The target is a DUF2158 domain-containing protein from Dyadobacter sp. CECT 9275: MKVPNTFPRNYSNPEWCPIQIYRKGDTIVLKLNKYHVPLSPGAGNAMESEDHPILGKVILHFHPIANVVFVSLFGEVIRFNEDTCLN

Our starting antibody Fv has a heavy chain (HC) and a light chain (LC), each numbered sequentially: VH: QVQLQQSGAELAKPGASVNLSCKASGYTFTNYDIHWVKQRPGQGLEWIGYIWPLFSYTSYNQQFKDKATLTADKSSSTAYMQLSRLTYEDSSVYYCARIEVGSDEGINALDVWGTGTTVTVSS VL: DVLMTQIPLSLPVSLGDQASISCRSSQNLLDDDGDTPLEWYLQKPGQSPKLLIYKVSNRFSGVPDRFSGSGSGTDFTLKISRVEAEDLGVYYCFQTLKDRLTFGSGTKLEIK

Here is the predicted structure of the unmutated complex.
Amino acid sequence: MKVPNTFPRNYSNPEWCPIQIYRKGDTIVLKLNKYHVPLSPGAGNAMESEDHPILGKVILHFHPIANVVFVSLFGEVIRFNEDTCLN
Amino acid sequence: QVQLQQSGAELAKPGASVNLSCKASGYTFTNYDIHWVKQRPGQGLEWIGYIWPLFSYTSYNQQFKDKATLTADKSSSTAYMQLSRLTYEDSSVYYCARIEVGSDEGINALDVWGTGTTVTVSS
Amino acid sequence: DVLMTQIPLSLPVSLGDQASISCRSSQNLLDDDGDTPLEWYLQKPGQSPKLLIYKVSNRFSGVPDRFSGSGSGTDFTLKISRVEAEDLGVYYCFQTLKDRLTFGSGTKLEIK
Repeated sequence: MKVPNTFPRNYSNPEWCPIQIYRKGDTIVLKLNKYHVPLSPGAGNAMESEDHPILGKVILHFHPIANVVFVSLFGEVIRFNEDTCLN
Repeated sequence: QVQLQQSGAELAKPGASVNLSCKASGYTFTNYDIHWVKQRPGQGLEWIGYIWPLFSYTSYNQQFKDKATLTADKSSSTAYMQLSRLTYEDSSVYYCARIEVGSDEGINALDVWGTGTTVTVSS
Repeated sequence: DVLMTQIPLSLPVSLGDQASISCRSSQNLLDDDGDTPLEWYLQKPGQSPKLLIYKVSNRFSGVPDRFSGSGSGTDFTLKISRVEAEDLGVYYCFQTLKDRLTFGSGTKLEIK
């Protein structure tokens, strides 16, 4: 599975609010600032939302090797790096 | 059928640059990384880096960060590696290979390889 | 960098022998999701490498069941139960943990 299966996961970008991805029951949820947006599987390795009243449709693309996620938001694609301490 | 077709042999002088290509066919180009691997004559494999064409995301082996530049052209399904400031130590066979990134059940391993491009640096 | 050490560097065998190749990493290869991205490749003379095993123990499509992989953490093993002529060549382990990708040094399987 290319979507993370161990939660929560935290990601940052220097020019955006940090994001968190967490599991609530069987649902994966994106936390962006104060917004909590449920995600469902999209094409390939993507996870996507329904149209959110404020954020619109949000799409996340994960990579199986890299510690990044690409977030499509407000017509832009933004790279977020995972906040991890490698052991 | 799935293929990675690599460009032909290169002969270059020290200090020059060369561009190597890796043309993908038979699959959705943006669903796979293209990885580049160096092999000196009679030596082992060295991982250079990869590009994820969907977002032009690159990751490099630190030893190659100032040597190799990876790009991709989605419209032609072709990945490129430029080798700069060539020295005799850059004389090698260079392979491209793919890793699936676009599947929940991907094996995430180098499942298809090109046949390699020989680069010879000689004065 | 994650160092990948293979032992032995050369493994002379007779056809029909069992062969065992070791790969040791300088760091634990267990990722945050509980996967271990450790692979084995065979490169026959004059050919490109071919995938044999992925995620420690899974055989790639078309790979004979005489190949098996095992191990965890930092210590990994590839076994060939009965060596055939087509198995000769150089074996590489490879790890892909979190953008830190490294090949092992290689083990040449050759006839005594």

Every structure and binding effect here is predicted by computation, and none is measured.

We begin with HC E105D and HC N108Y, which, placed in the starting design, shift predicted binding favorably. HC N108 rests against target P64; the tyrosine keeps that contact and also reaches target K2, while nearby HC S103 and D104 gain backbone hydrogen bonds to target N45. HC 105 has no lasting contact either way, so the larger ring is the likelier explanation, though the mutations are not tested apart. We carry both forward.

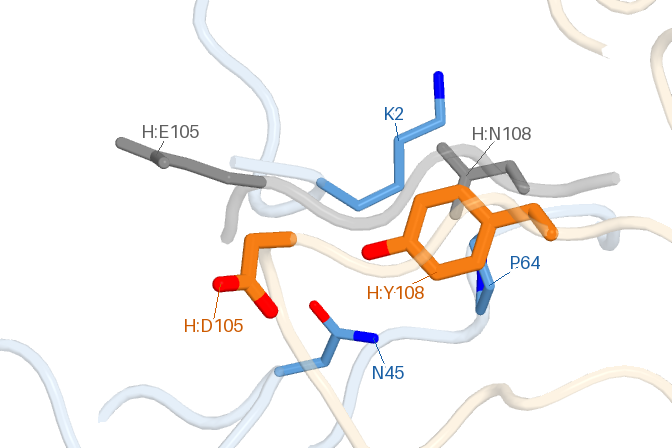
HC N108Y and E105D near target K2, N45 and P64, with old side chains gray, new ones orange and target residues blue. Only one of the repeated predictions is pictured each time, with dashes for its possible hydrogen bonds; the text counts only contacts that most of the models share.

Next come HC I107D, LC T36S and LC K55L. Think of these as a predicted downgrade to binding. None of these positions holds onto the target, before or after. Yet the new hydrogen bonds to target N45 disappear, and LC T96 leaves target I65. The effect appears indirect, and the contacts don't tell us which mutation causes it.

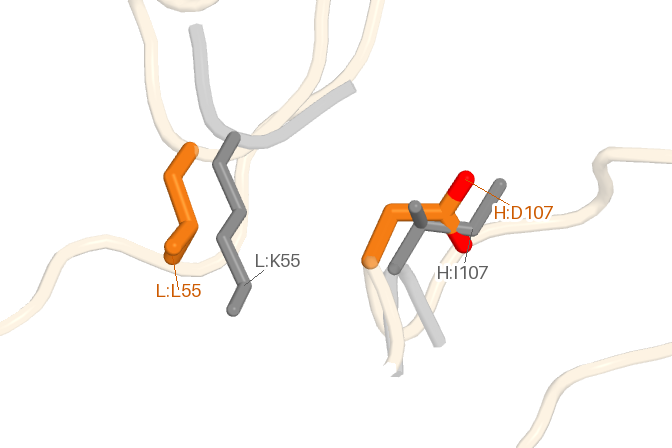
HC I107D and LC K55L, with no target residue near enough to show.

With HC D33N, HC Y108T and LC D99G applied, we expect greatly reduced binding. Beforehand, HC D33 hydrogen-bonds to target H63, HC Y108 lies against target K2 and P64, and LC D99 meets target I65 and A66. The variant cannot be placed reliably, so we can only suspect that disturbing several supports along this stretch is too much.

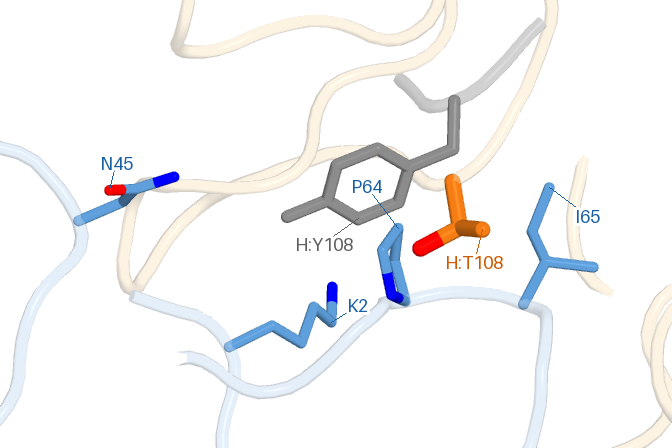
HC Y108T with target K2, N45, P64 and I65.

In the variant combining HC D33N, HC G102A and LC K98L, the modelled interaction is strongly disfavored. The asparagine still hydrogen-bonds to target H63, the alanine settles against target N45, and the leucine gives up target N67. Meanwhile HC V101 loses target H63, and backbone bonds to target M1 and N45 go. Perhaps the HC CDR3 loop needs glycine's flexibility, or the histidine prefers a charged partner.

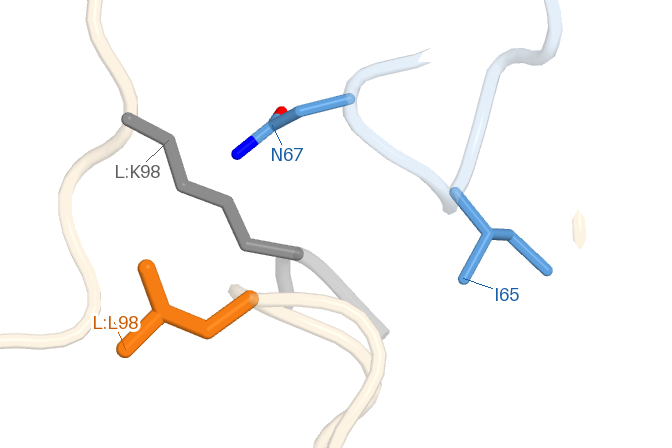
LC K98L beside target I65 and N67.

Now take HC Y50F, LC D35F and LC L101F. Set against the best design so far, predicted affinity comes out about even. HC 50 still touches target H63 without its hydroxyl, and LC F101 sits more fully against target I65. LC 35 trades a salt bridge with target K2 for packing on it. Gains and losses may cancel, and we keep none of these mutations.

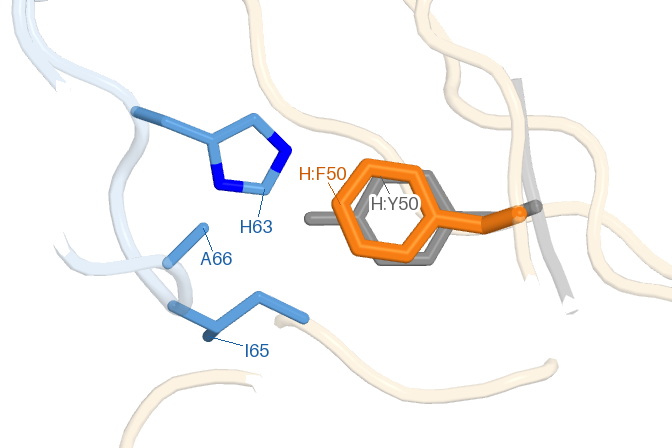
HC Y50F with target H63, I65 and A66.

HC F55Y, HC D104E and LC T96R, placed in the best design so far, shift predicted binding unfavorably. The tyrosine stays on target H61, F70 and V77 and adds a hydrogen bond to that histidine; the arginine stays on target I65. But HC E104 loses the aspartate's backbone bonds to target M1, K2 and N45. The charge is unchanged, so the extra length may suit this loop poorly.

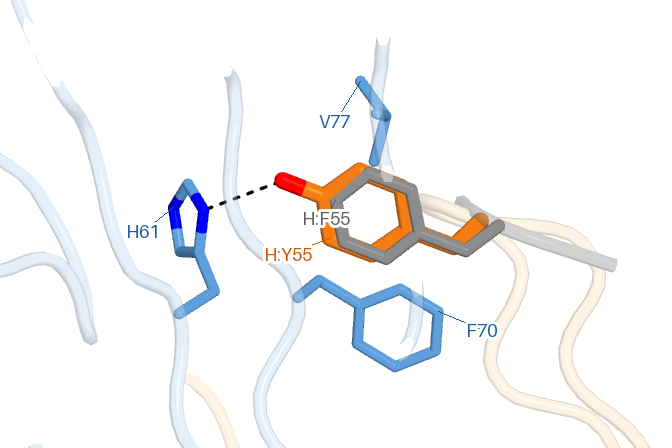
HC F55Y against target H61, F70 and V77.

The next round brings HC F55H, Y57Q and V101L. Think of it as a large downgrade to computed binding, with no dependable pose to inspect. The original rings cover a strand surface that includes target V68, F70 and V77, while the valine fits against target H63 and P64. More polar side chains plausibly suit that greasy surface poorly, though the leucine may contribute too.

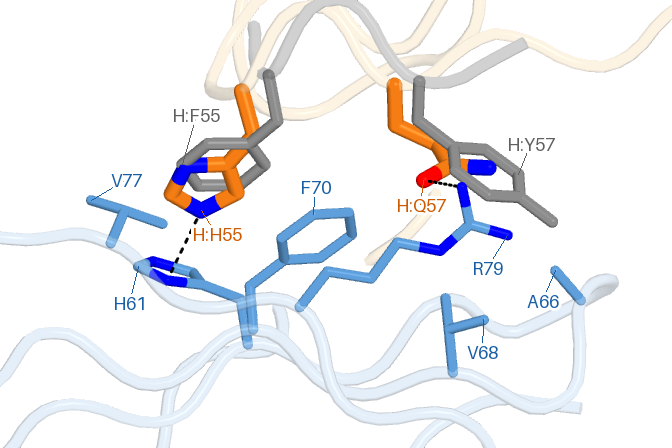
HC Y57Q and F55H with target H61, A66, V68, F70, V77 and R79.

With HC D33Y, Y50W and Y108V applied, predicted binding is sharply reduced, and again the complex is too uncertain to read. HC D33 and Y50 both meet target H63, so enlarging them together may crowd it. A valine also offers much less reach than the tyrosine that spans target K2 and P64.

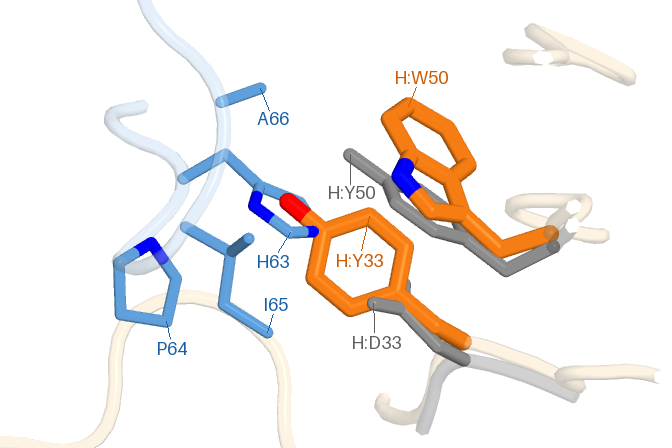
HC D33Y and Y50W laid onto the earlier design's pose, near target H63, P64, I65 and A66.

Under HC D33F and F55N, interaction with the target is predicted to be heavily disfavored. The phenylalanine lies against target H63 and P64 but cannot supply the aspartate's hydrogen bond. The asparagine keeps target F70 and lets go of target H61 and V77. The pose shifts, and although HC Y50 now hydrogen-bonds to target H63, that apparently doesn't make up for the losses.

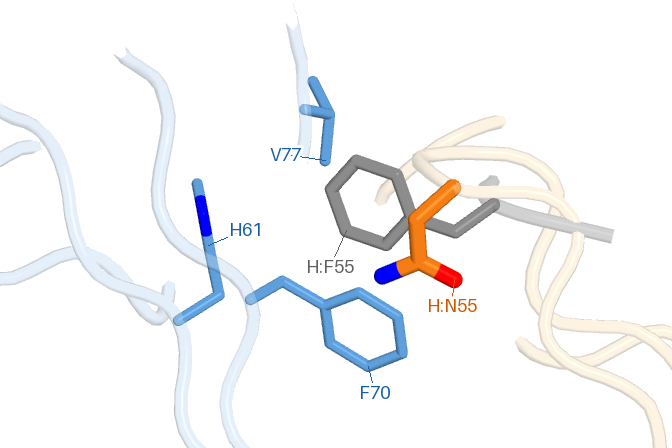
HC F55N beside target H61, F70 and V77.

For LC D32L, T96Q and D99G, computed affinity comes out far behind the best design so far. The backbone bonds from LC 32 to target T6 and from LC 99 to target I65 survive, and the glutamine still touches that isoleucine. What goes is side-chain chemistry: the LC 32 salt bridge to target R9 and the LC 99 contact with target A66. Those losses may matter, along with lost HC bonds to target N45.

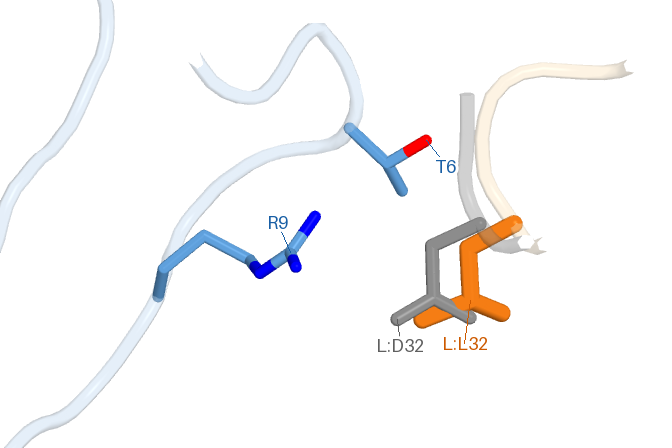
LC D32L with target T6 and R9.

Putting HC F55W and Y57F into the best design so far shifts modelled binding very unfavorably. Both rings keep their partners around target F70, and HC F57 even adds target H63, so the local contacts don't explain it. Farther away, HC CDR3 loses backbone bonds to target M1 and N45. Simply staying aromatic seems not to be enough.

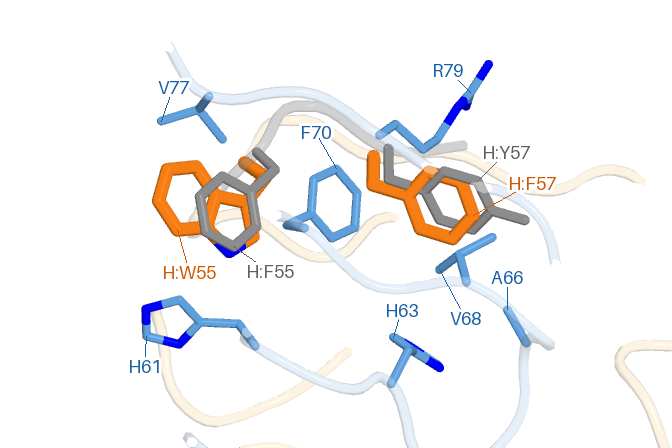
HC Y57F and F55W near target H61, H63, V68, F70, V77 and R79.

Then we have HC D33I, HC F55Y and LC D33T, which you can think of as an expected downgrade to binding. The isoleucine swaps a hydrogen bond with target H63 for contact with target P64, and the tyrosine again bonds to target H61. The threonine moves from target P4 and N5 to K2 and V3, and being neutral, it forfeits the salt bridge to target R9. Removing the acids plausibly costs more than the new contacts return.

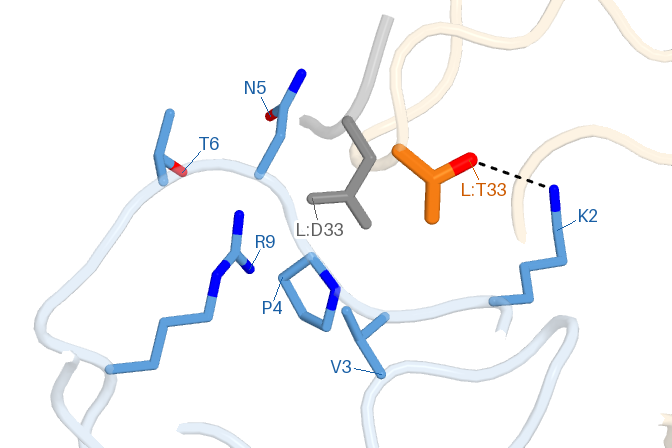
LC D33T alongside target K2 through T6 and R9.

With HC Y57G, HC D104N and LC D33N applied, computed binding falls steeply. Glycine leaves almost nothing where the ring covered target A66, V68, F70 and R79. HC N104 loses the backbone bonds to target M1, K2 and N45, and LC N33 bonds to target N5 but has no charge for target R9. The pose moves, probably because separate parts of the interface loosen together.

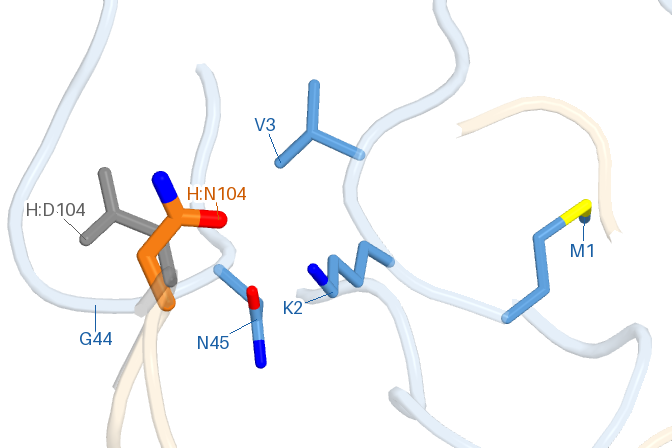
HC D104N with target M1, K2, V3, G44 and N45.

Under HC I99S, LC P37Y and LC K98R, the predicted interaction is favored. The serine gives up target I65, and the arginine only grazes target N67, where the lysine rested. But LC Y37 reaches target K2, which the proline did not, and HC D33 and Y108 now press against target H63. The added ring and this repacking may outweigh the losses. All three mutations join the best design so far.

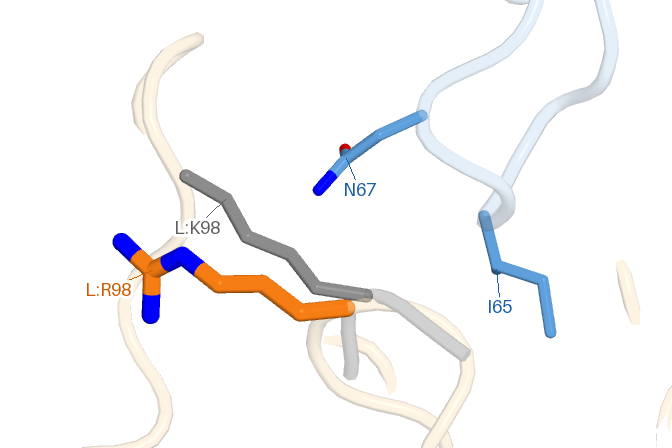
LC K98R near target I65 and N67.

Against that new baseline, the predicted affinity of HC Y50L, L54P and Y108D comes out far behind. The leucine still touches target H63, and HC 54 has no stable contact in either form, though proline could strain its loop. HC D108 bonds to the backbone of target M1 but abandons target H63, P64 and I65. A small charged group seems a poor substitute for a ring on that largely nonpolar stretch.

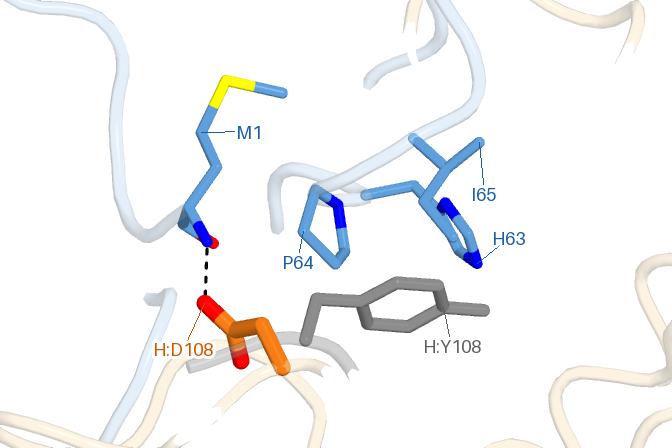
HC Y108D with target M1, H63, P64 and I65.

HC F55H and V101G, placed in the best design so far, give a large unfavorable shift in predicted binding. The histidine hydrogen-bonds to target H61 and keeps target F70, but loses target V77. The glycine leaves target H63 and only brushes target P64. Both mutations remove hydrophobic contact, which a new hydrogen bond apparently cannot repay.

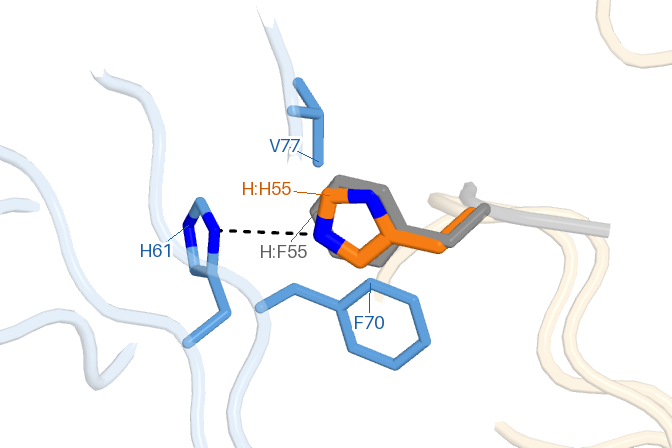
HC F55H against target H61, F70 and V77.

Now consider LC D32W, D35K and Y37W, and think of them as a major downgrade to modelled binding. LC W32 finds target V3 and P4 but drops the backbone bond to target T6. LC K35 replaces an acid paired with target K2 by a like charge, and LC W37 loses that lysine too, as do LC D31 and D33. The target's lysine seems to want acidic surroundings.

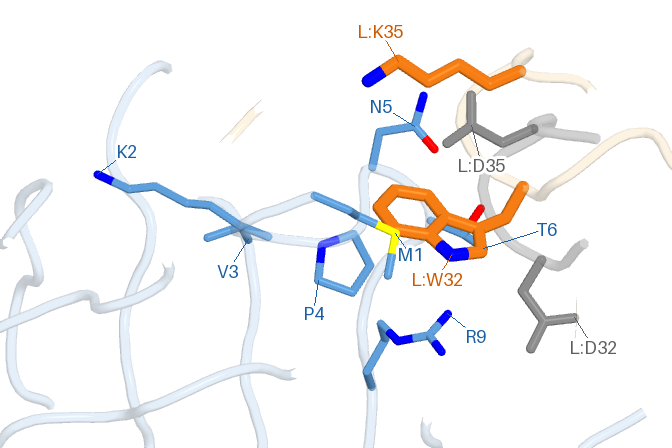
LC D32W and D35K with target M1 through T6 and R9.

With HC E100D, I107D and L110M applied, we expect enhanced binding. HC E100 only skims target P64, whereas the shorter aspartate forms a salt bridge with target K2. HC 107 and 110 have no persistent contact before or after. Backbone bonds to target M1 go, while HC D104 gains target G44 and HC W52 gains target F62. The salt bridge is an appealing explanation, though it isn't isolated, and we keep all three mutations.

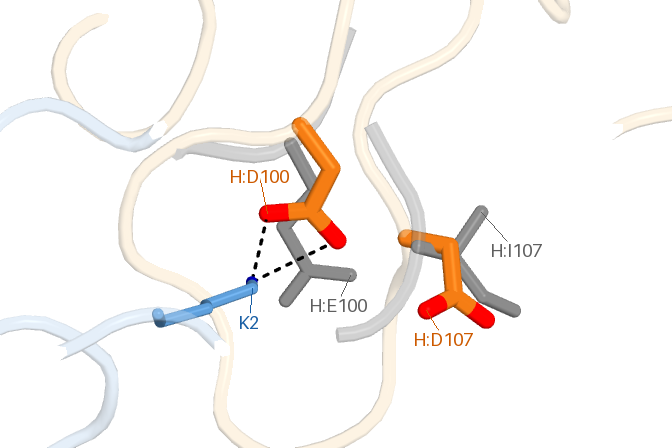
HC E100D and I107D with target K2.

That gives us the best design overall, carrying HC I99S, E100D, E105D, I107D, N108Y and L110M with LC P37Y and K98R. Its interface is modelled with confidence, and it is predicted to bind far better than the start: VH: QVQLQQSGAELAKPGASVNLSCKASGYTFTNYDIHWVKQRPGQGLEWIGYIWPLFSYTSYNQQFKDKATLTADKSSSTAYMQLSRLTYEDSSVYYCARSDVGSDDGDYAMDVWGTGTTVTVSS VL: DVLMTQIPLSLPVSLGDQASISCRSSQNLLDDDGDTYLEWYLQKPGQSPKLLIYKVSNRFSGVPDRFSGSGSGTDFTLKISRVEAEDLGVYYCFQTLRDRLTFGSGTKLEIK

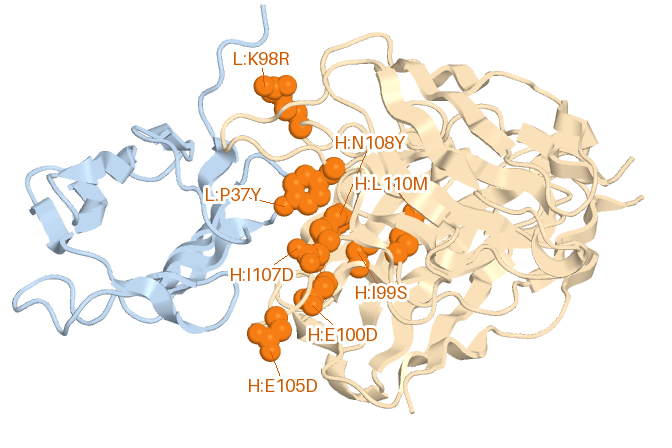
The whole final complex, with the target pale blue, the binder pale orange and side chains that differ from the start as orange spheres.

So what does this target want? On its strand surface, around target H61, V68, F70 and V77, the predictions favor the aromatic set HC W52, F55 and Y57. Around target H63, P64 and I65, they favor a small hydrogen-bonding acid at HC 33, a ring at HC 50, valine at HC 101 and tyrosine at HC 108, supported by LC T96, D99 and L101. For the target's positive charges, they favor aspartates: HC D100 facing target K2, and LC D33, within an acidic loop, facing target R9.

Because the mutations come in groups, the warnings are inferences too. The predictions argue against shrinking the hydrophobic contacts or making them polar, replacing HC D33, stripping acids from LC CDR1, and assuming that one aromatic ring can stand in for another. They favor keeping that packed center intact while adding contacts toward target K2.